# Side-chain changes in a minibinder against a phage head-tail adapter protein

## The starting design

The starting design is an 86-residue minibinder with three helices, modelled against a phage head-tail adapter protein. Its first two helices and the loop between them lie across the target's strands and neighbouring loops. All structures and binding effects described here are computed predictions, plausible but not measured.

Target sequence: MINITKKLRHLVEVYGMSTTTNSLGENDSTPQLLKKAYCEIIPLNSSVKDGKANTENNQHQFKFTFRIKSIQGIKKDWFFLFEDLKYQVIYFNRDFKDNQFMEVFCIRTEE

Starting binder sequence: NPPEEERELTPEENAEFEREVKEMFDFFRKNPGGGFPKSFIKFLIKYQEYYAKSPNGLPTRAQAKRLRELKREAMEEYERLRRRRQ

The two are predicted to dock like this:
């Protein structure tokens, strides 16, 4: 049986969004590095079968698995940096079987 | 008073909507390959945007209506593609 902890060996930078209000009352939302965390990164195949190629929308899907304690406070506007690539959170599921791990689904946009 | 469609969902309404999203997520997750159709990815992107921009973490009724339209479109696109494969 594979020990899932041994699979969590990719170190990523975890970014949240920091909101400040300027002197004009406008909100500024900027990325803020929150921490680094170990995870497993699994590429997911797209099952799009429409037969029409969309060469300008090349979004790659990924599943990130973290220990729950490593990713506490996750919000839908967070993203991860790994090997200089940005992975935008699009959904996360807290119902991992033993409640020790969290699966976070991301897309990597090319640019 | 703001227009009814600009009001945020109640916690109870949001809980029901989140349940709907999880059910569709689980449905597509069972597809071969582990990935999601493009139409569902478009839904998830808008879904996270609406929740991220909300001051209380809840979408407005208008945003939820738009999200339900996107969910419907995703299921319709999936059904069309499935029929083509037979």
């Amino acid at each position: 049986m594979i020990n899932i902890t041994k699979k969590l060996r990719h170190l990523v930078e975890v970014y949240g969004m920091s909101t400040t209000t300027n002197s004009l009352g406008e909100n500024d939302s900027t990325p803020q590095l929150l921490k680094k965390a170990y995870c497993e990164i699994i590429p997911l195949n797209s099952s799009v079968k429409d037969g029409k190629a969309n060469t300008e929308n090349n979004q790659h899907q990924f599943k990130f698995t973290f220990r729950i304690k490593s990713i506490q406070g996750i919000k839908k506007d967070w993203f991860f940096l790994f090997e200089d690539l940005k992975y935008q959170v699009i959904y996360f599921n807290r119902d991992f079987k033993d409640n020790q791990f969290m699966e976070v689904f991301c897309i990597r946009t090319e640019e | 008073n703001p227009p009814e469609e600009e009001r945020e969902l109640t916690p109870e309404e949001n809980a029901e909507f989140e349940r709907e999203v999880k059910e569709m997520f689980d449905f597509f997750r069972k597809n071969p390959g582990g990935g999601f159709p493009k139409s569902f990815i478009k839904f998830l992107i808008k879904y996270q945007e609406y929740y991220a921009k909300s001051p209380n973490g809840l979408p407005t009724r208008a945003q939820a209506k738009r999200l339900r339209e996107l969910k419907r479109e995703a299921m319709e696109e999936y059904e069309r593609l499935r029929r083509r494969r037979q």

From binder helix 1, V21 and F25 rest against target Y91, and F25 also meets target F105. Binder E18, K22 and R29 form salt bridges with target K76, D95 and E103, respectively. In the binder loop, G33 and G35 make backbone hydrogen bonds with target N45, while F36 lies against target Q61 and F105.

Along binder helix 2, I41 meets target Q61, L44 covers target I90 and Y91, and I45 touches target I107. Binder Y47, Q48 and Y51 gather around target K76, with A52 beside target D77. In helix 3, binder R85 sits close to the similarly charged target K49.

Each trial alters the parent sequence, meaning the best design up to that point.

## Trial 1: I45L/Q48N

With I45L/Q48N, the binder is predicted to end up binding better. Binder L45 keeps the contact with target I107 and also reaches I90. Binder N48 lies against target K76, as the glutamine does, but its shorter side chain adds hydrogen bonds to the target backbone at K76, V89 and I90. Binder F36 also gains contact with target I90. Both broader hydrophobic contact and a better placed amide could help, and this trial does not separate them. Both changes enter the parent sequence.

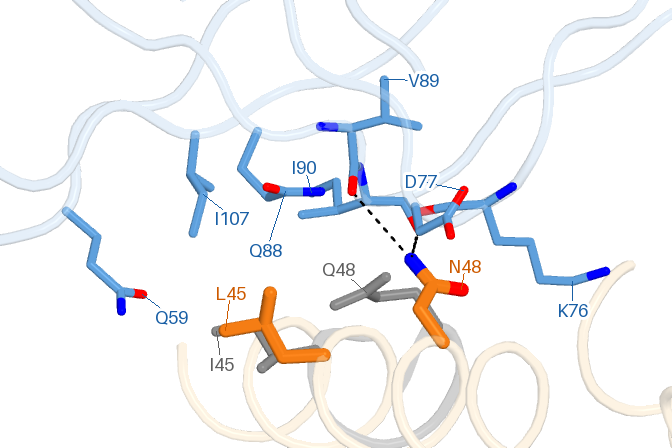
I45L/Q48N near target K76, V89, I90 and I107, with old side chains in gray, new ones in orange and target residues in blue. These views use one predicted model apiece and draw its polar contacts as dashes; a bond that most other predictions lack is treated as absent in the text.

## Trial 2: G33V

Under G33V, the interface with the target is expected to become stronger. Binder G33 has a backbone hydrogen bond with target N45, whereas the valine makes no consistent contact. The binder repositions, its G35 also loses the bond to target N45, and its F36 trades target I90 for Q61. These contacts do not explain the gain, although valine may restrict the flexible loop to a useful shape. The change is carried forward.

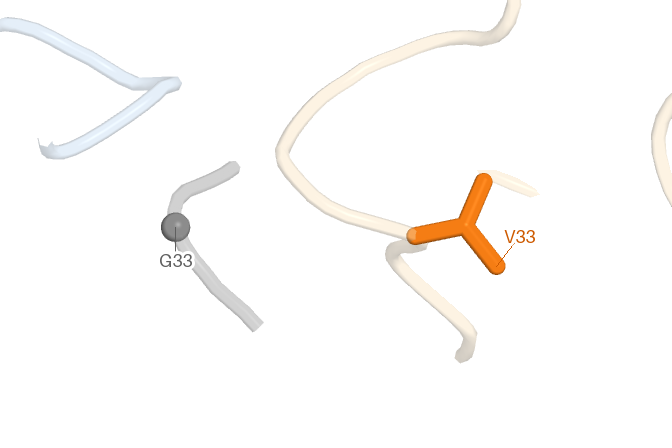
G33V, with the old binder laid onto the new pose and no target residue near enough to draw.

## Trial 3: I41T

The predicted effect of I41T on binding is neutral. In the parent sequence, binder I41 rests against target I107. Threonine keeps that contact, adds target I90 and Q59, and hydrogen-bonds to Q59. The new interactions may only repay the cost of removing water from a hydroxyl group. The parent sequence keeps I41.

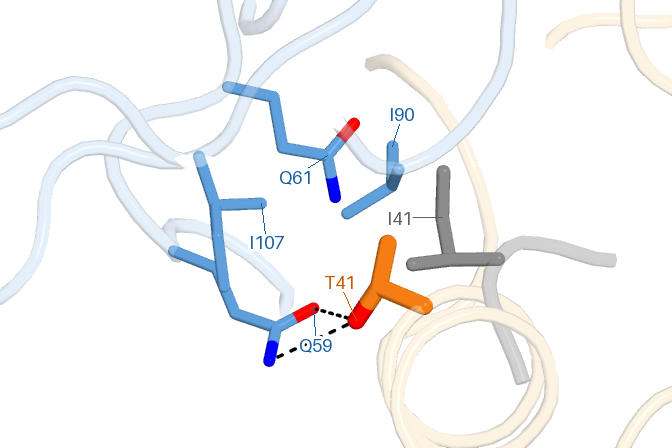
I41T beside target Q59, Q61, I90 and I107.

## Trial 4: I41K

The I41K substitution greatly reduces predicted affinity for the target. The binder can no longer be placed reliably, so no contacts can be assigned to the lysine. A long, charged side chain probably fits poorly where isoleucine meets the hydrophobic target I107. The change is dropped.

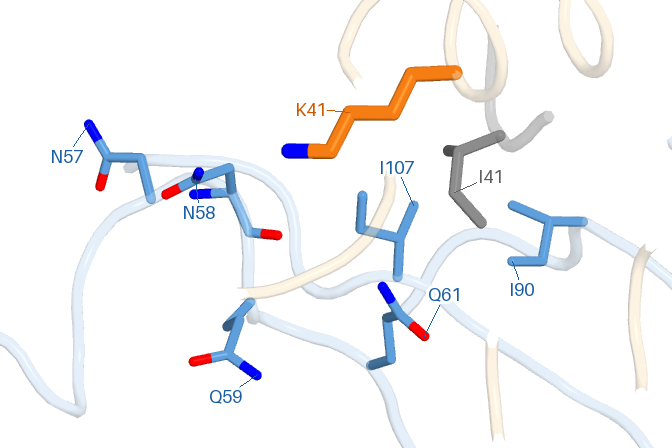
I41K with target Q59, Q61, I90 and I107.

## Trial 5: G35V/Y47I

As for G35V/Y47I, the modelled binder ends up binding far worse. In the binder loop, G35 only grazes the target, while valine presses against target L44 and N45. In helix 2, isoleucine gives up the contact of binder Y47 with target K76, and binder A52 leaves target D77. Either a crowded loop or the loosened helix contacts could be responsible. Neither change is kept.

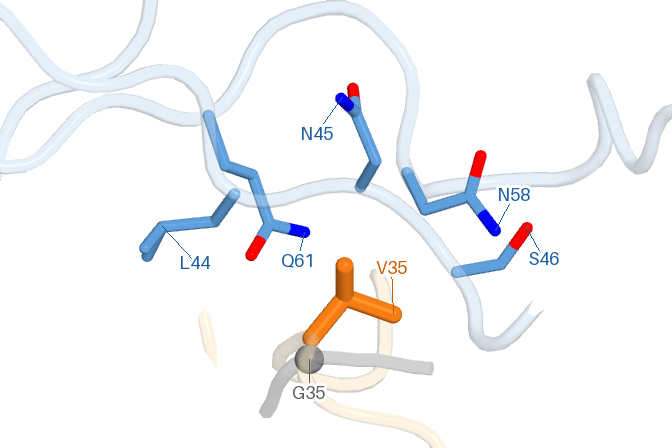
G35V near target L44, N45 and Q61.

## Trial 6: G35S

Under G35S, the computed interface becomes weaker. Serine turns glycine's slight contact with target Q61 into closer packing and a hydrogen bond, while binder A52 loses target D77. That even a small side chain costs something suggests that the loop needs glycine's backbone freedom or lack of bulk more than an added bond. G35 stays.

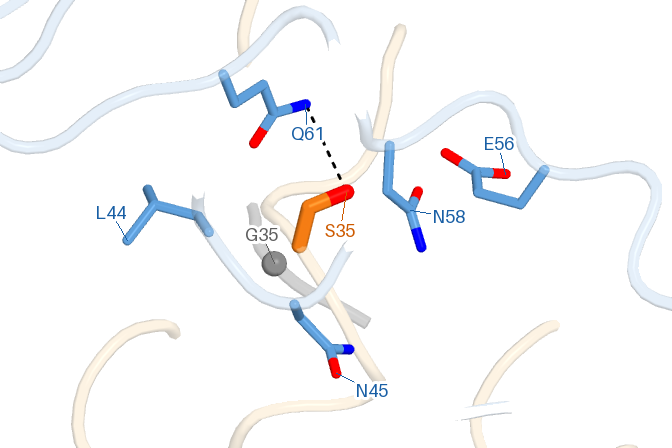
G35S beside target L44, N45 and Q61.

## Trial 7: F25L

The effect of F25L on predicted binding is strongly negative. Binder F25 in helix 1 contacts both target Y91 and F105, but leucine here reaches only Y91. Binder R29 also moves away from the like charge of target K63, which evidently does not compensate. A broad, flat ring probably fits this aromatic patch better than a smaller branched side chain. The parent sequence is unchanged.

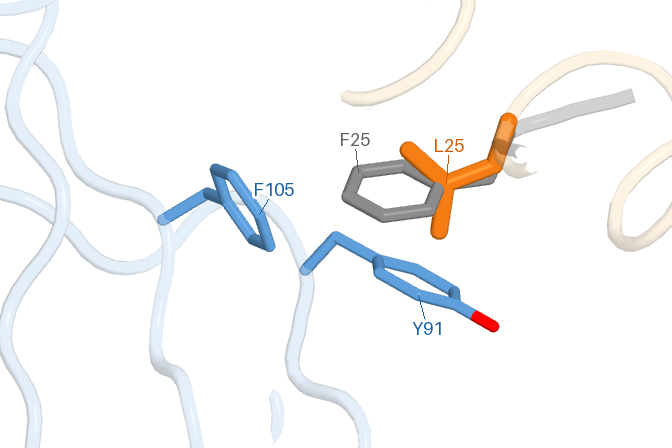
F25L with target Y91 and F105.

## Trial 8: L45A

The L45A substitution sharply reduces modelled affinity. Binder L45 spans target I90 and I107, and alanine holds neither. The binder settles differently, losing the contacts of its I41 with target I107 and its A52 with target D77, as well as the hydrogen bond from its N48 to target K76. Binder Y47 gains a hydrogen bond to K76. Leucine's bulk appears to seat helix 2 on the target's strands, and L45 is retained.

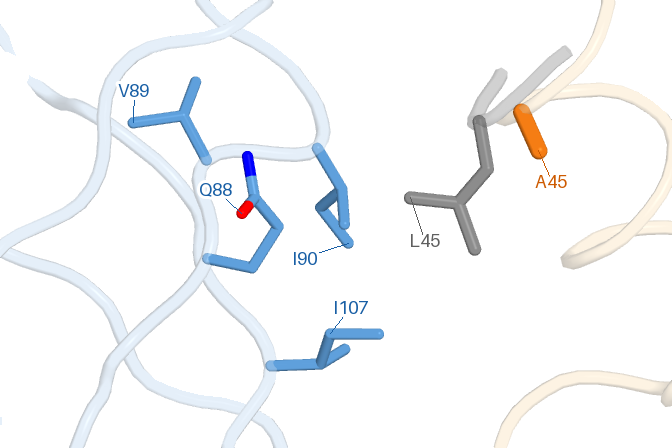
L45A facing target Q88, V89, I90 and I107.

## Trial 9: I41V

With I41V, the binder is expected to bind about as well as before. Valine keeps target I107 and adds Q61 and I90. Elsewhere, binder R85 gains a salt bridge with target D50, while binder N48 loses its bond to target K76 and binder A52 leaves target D77. The gains and losses may cancel. As with threonine, a compact side chain that branches near the backbone is tolerated, but the change is not adopted.

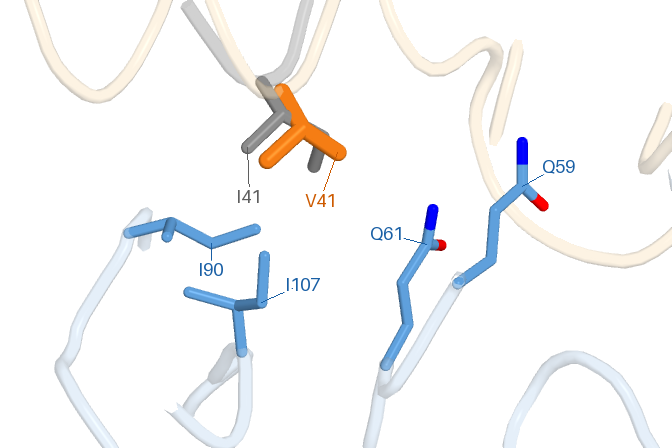
I41V among target Q59, Q61, I90 and I107.

## Trial 10: F25Q/G35Y

Under F25Q/G35Y, the interface is predicted to become much weaker. Binder Q25 touches target Y91 but no longer F105, and binder Y35 extends onto target L44 and S46. Neighbouring binder F36 moves from target Q61 to I90 and Y91, and binder A52 loses target D77. Removing the ring from helix 1 and adding bulk to the loop are both plausible costs, though their shares are unknown. The pair is discarded.

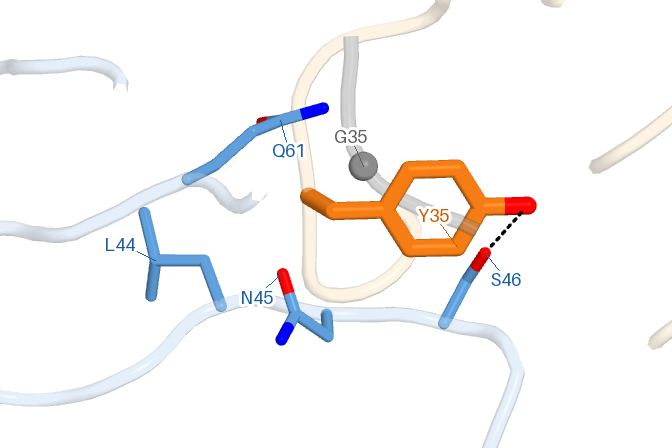
G35Y near target L44, N45, S46 and Q61.

## Trial 11: N48Q

The computed effect of N48Q on binding is strongly negative. In the parent sequence, binder N48 hydrogen-bonds to the target backbone at K76 and I90. Glutamine keeps the K76 interactions but loses the bond to I90. The amide group is the same, so the extra methylene probably spoils the geometry needed to bridge the target's loop and strand. This reversal isolates one change from trial 1 and supports a contribution from N48 itself, which remains in place.

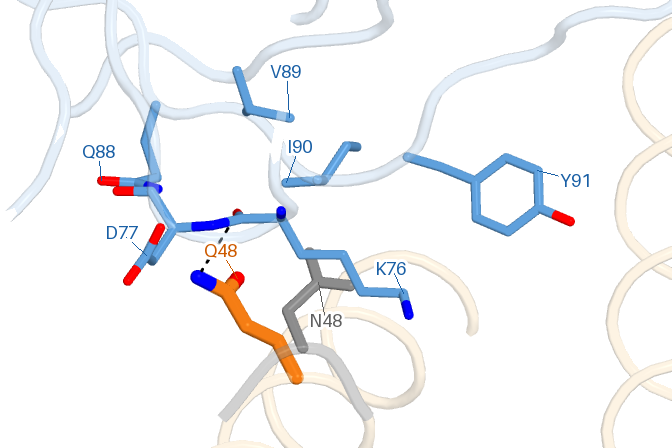
N48Q beside target K76, V89 and I90.

## Trial 12: K38M

The K38M substitution is neutral with respect to predicted affinity. Binder K38, early in helix 2, only brushes target N57, whereas methionine lies against target Q59. A nonpolar contact with this polar part of the surface seems to offer little. The parent sequence keeps K38.

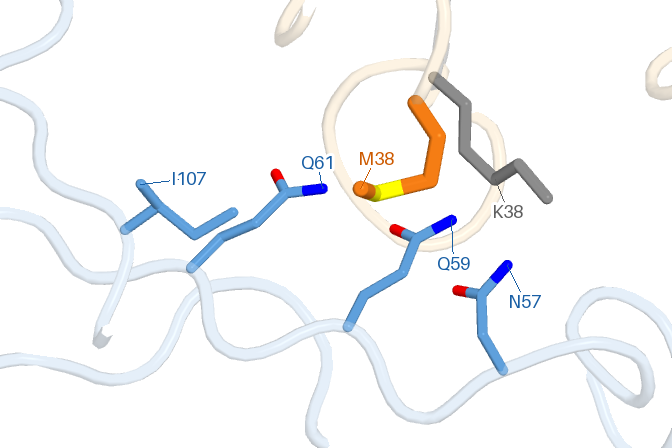
K38M with target N57, Q59, Q61 and I107.

## Trial 13: F25W/I41D

As for F25W/I41D, the binder is predicted to bind far worse. Its placement is too uncertain for new contacts to be read. Aspartate would bring a charge beside target I107, and tryptophan may be too large for the site at target Y91 and F105. Neither can be blamed alone, and neither is kept.

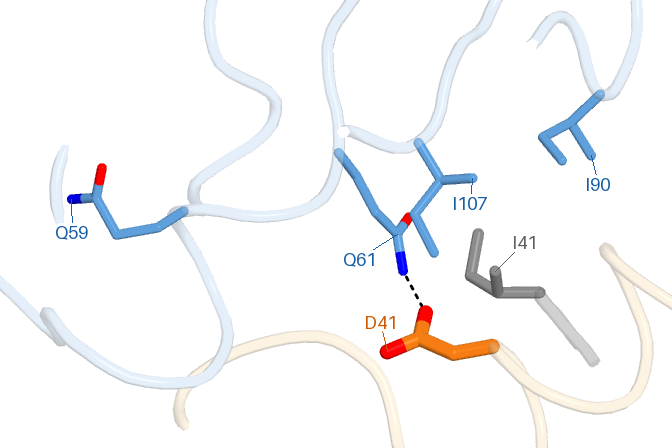
I41D with target Q59, Q61, I90 and I107.

## Trial 14: F25R

Under F25R, the modelled interface becomes much weaker. Arginine keeps contact with target Y91 but loses F105. The binder also moves, so that its F36 no longer rests against target Q61 and its L44 leaves target Y91. A flexible, charged side chain appears unable to replace the phenyl ring as a support for the surrounding contacts. F25 is retained.

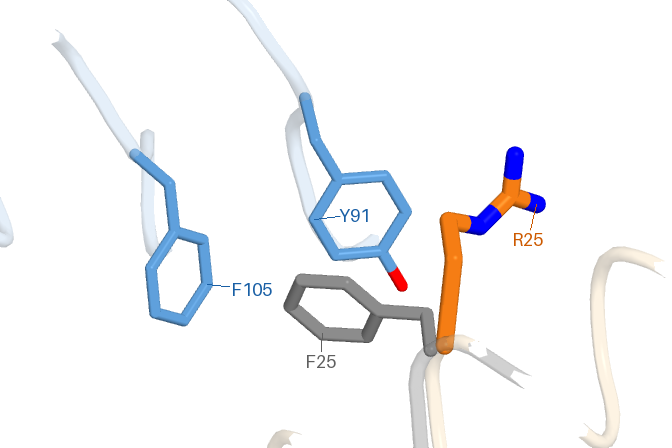
F25R next to target Y91 and F105.

## Trial 15: I41T/Y47R

The predicted effect of I41T/Y47R on binding is positive. Binder T41 contacts target I90 in addition to I107. Binder R47 keeps the tyrosine's contact with target K76 and adds Y91, although it brings a positive charge close to that lysine.

Because I41T alone is neutral in trial 3, the gain points to Y47R, by itself or in cooperation with threonine. Arginine can lie favorably against an aromatic ring, and its contact with target Y91 may outweigh the repulsion. Both changes join the parent sequence.

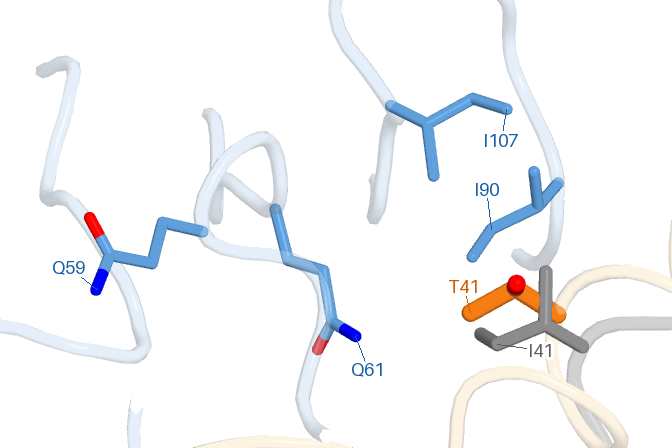
I41T near target Q59, Q61, I90 and I107.

## Trial 16: K22Q/F25L

The K22Q/F25L double substitution reduces expected affinity. Binder K22 forms a salt bridge with target D95, whereas glutamine touches and hydrogen-bonds to target Y91. Binder L25 reaches both target Y91 and F105 this time. Binder R29 gains a salt bridge with target E103, and binder F36 loses its packing against target Q61. The cost may come from the lost D95 pairing, from leucine fitting the aromatic patch less well even when it spans it, or from both. Neither change is carried forward.

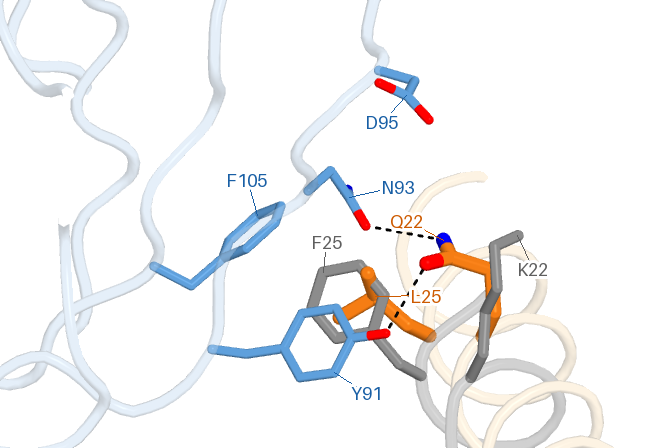
K22Q/F25L with target Y91, N93, D95 and F105.

## Trial 17: R84A

With R84A, the binder ends up with about the same predicted binding. Alanine removes the salt bridge from binder R84 in helix 3 to target E56 and makes no lasting contact itself. Binder R80, about a helical turn away, pairs with E56 instead, and binder T41 gains target Q59. The substitute salt bridge probably masks the loss. The parent sequence keeps R84.

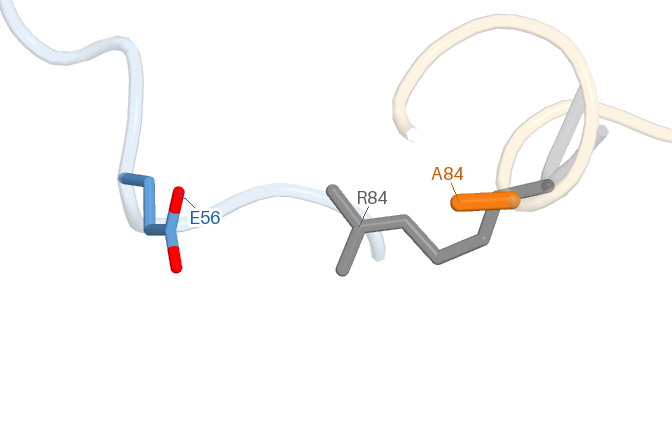
R84A beside target E56.

## Trial 18: T41R/L45F

Under T41R/L45F, the interface is expected to become far weaker. Binder T41 and L45 share target I90 and I107 in the parent sequence, but the variant has no dependable bound arrangement. Two larger side chains, one of them charged, may overfill this hydrophobic patch, though their separate effects are unresolved. Both changes are dropped.

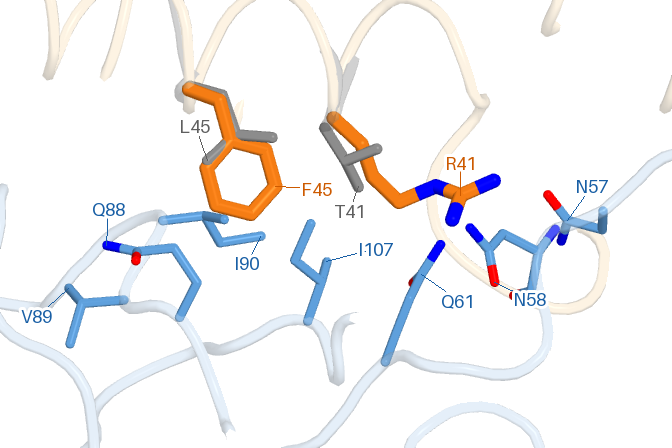
T41R/L45F laid onto the earlier design's pose, with target Q61, Q88, I90 and I107.

## The final design

The best design comes from trial 15 and carries G33V/I41T/I45L/Y47R/Q48N relative to the start. It is predicted to bind far better than the starting design, and its interface is modelled with confidence.

Final binder sequence: NPPEEERELTPEENAEFEREVKEMFDFFRKNPVGGFPKSFTKFLLKRNEYYAKSPNGLPTRAQAKRLRELKREAMEEYERLRRRRQ

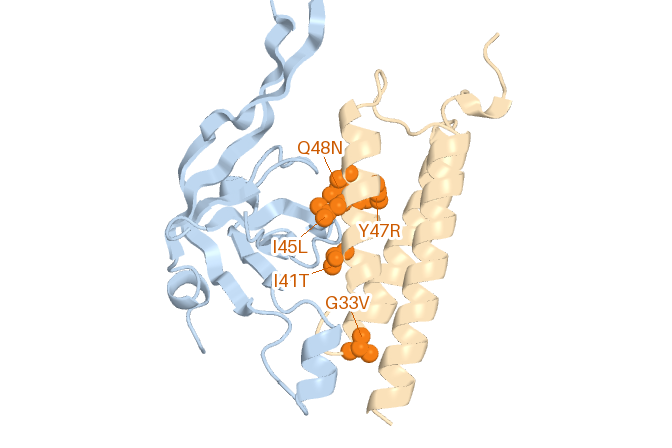
The whole final complex, with the target in pale blue, the binder in pale orange and side chains that differ from the start as orange spheres.

## What the target wants from a binder

The predictions favor close hydrophobic coverage of target I90, Y91, F105 and I107. Phenylalanine at binder position 25 suits the aromatic pair, and leucine at 45 spans the isoleucines. Binder V21, F36 and L44 complete this surface, although they are not varied. Binder position 41 accepts isoleucine, valine or threonine, all compact and branched near the backbone.

Around that core, the predictions favor asparagine at binder position 48, whose short amide bonds to the target backbone at K76, V89 and I90. Arginine at binder position 47, against target K76 and Y91, is favored alongside T41. The binder loop does best with valine at 33 and glycine at 35, and in the final design the backbone of V33 and G34 hydrogen-bonds to target N57. The salt bridge from binder K22 to target D95 may be worth keeping, though it is never tested alone, while binder positions 38 and 84 tolerate the changes tried.

The predictions disfavor leucine or arginine at binder position 25, a side chain at 35, a charge at 41, truncation at 45 and a longer amide at 48. Added contacts alone do not ensure better modelled binding, which appears to depend more on side chains of the size and shape that keep the binder seated on the target's strands.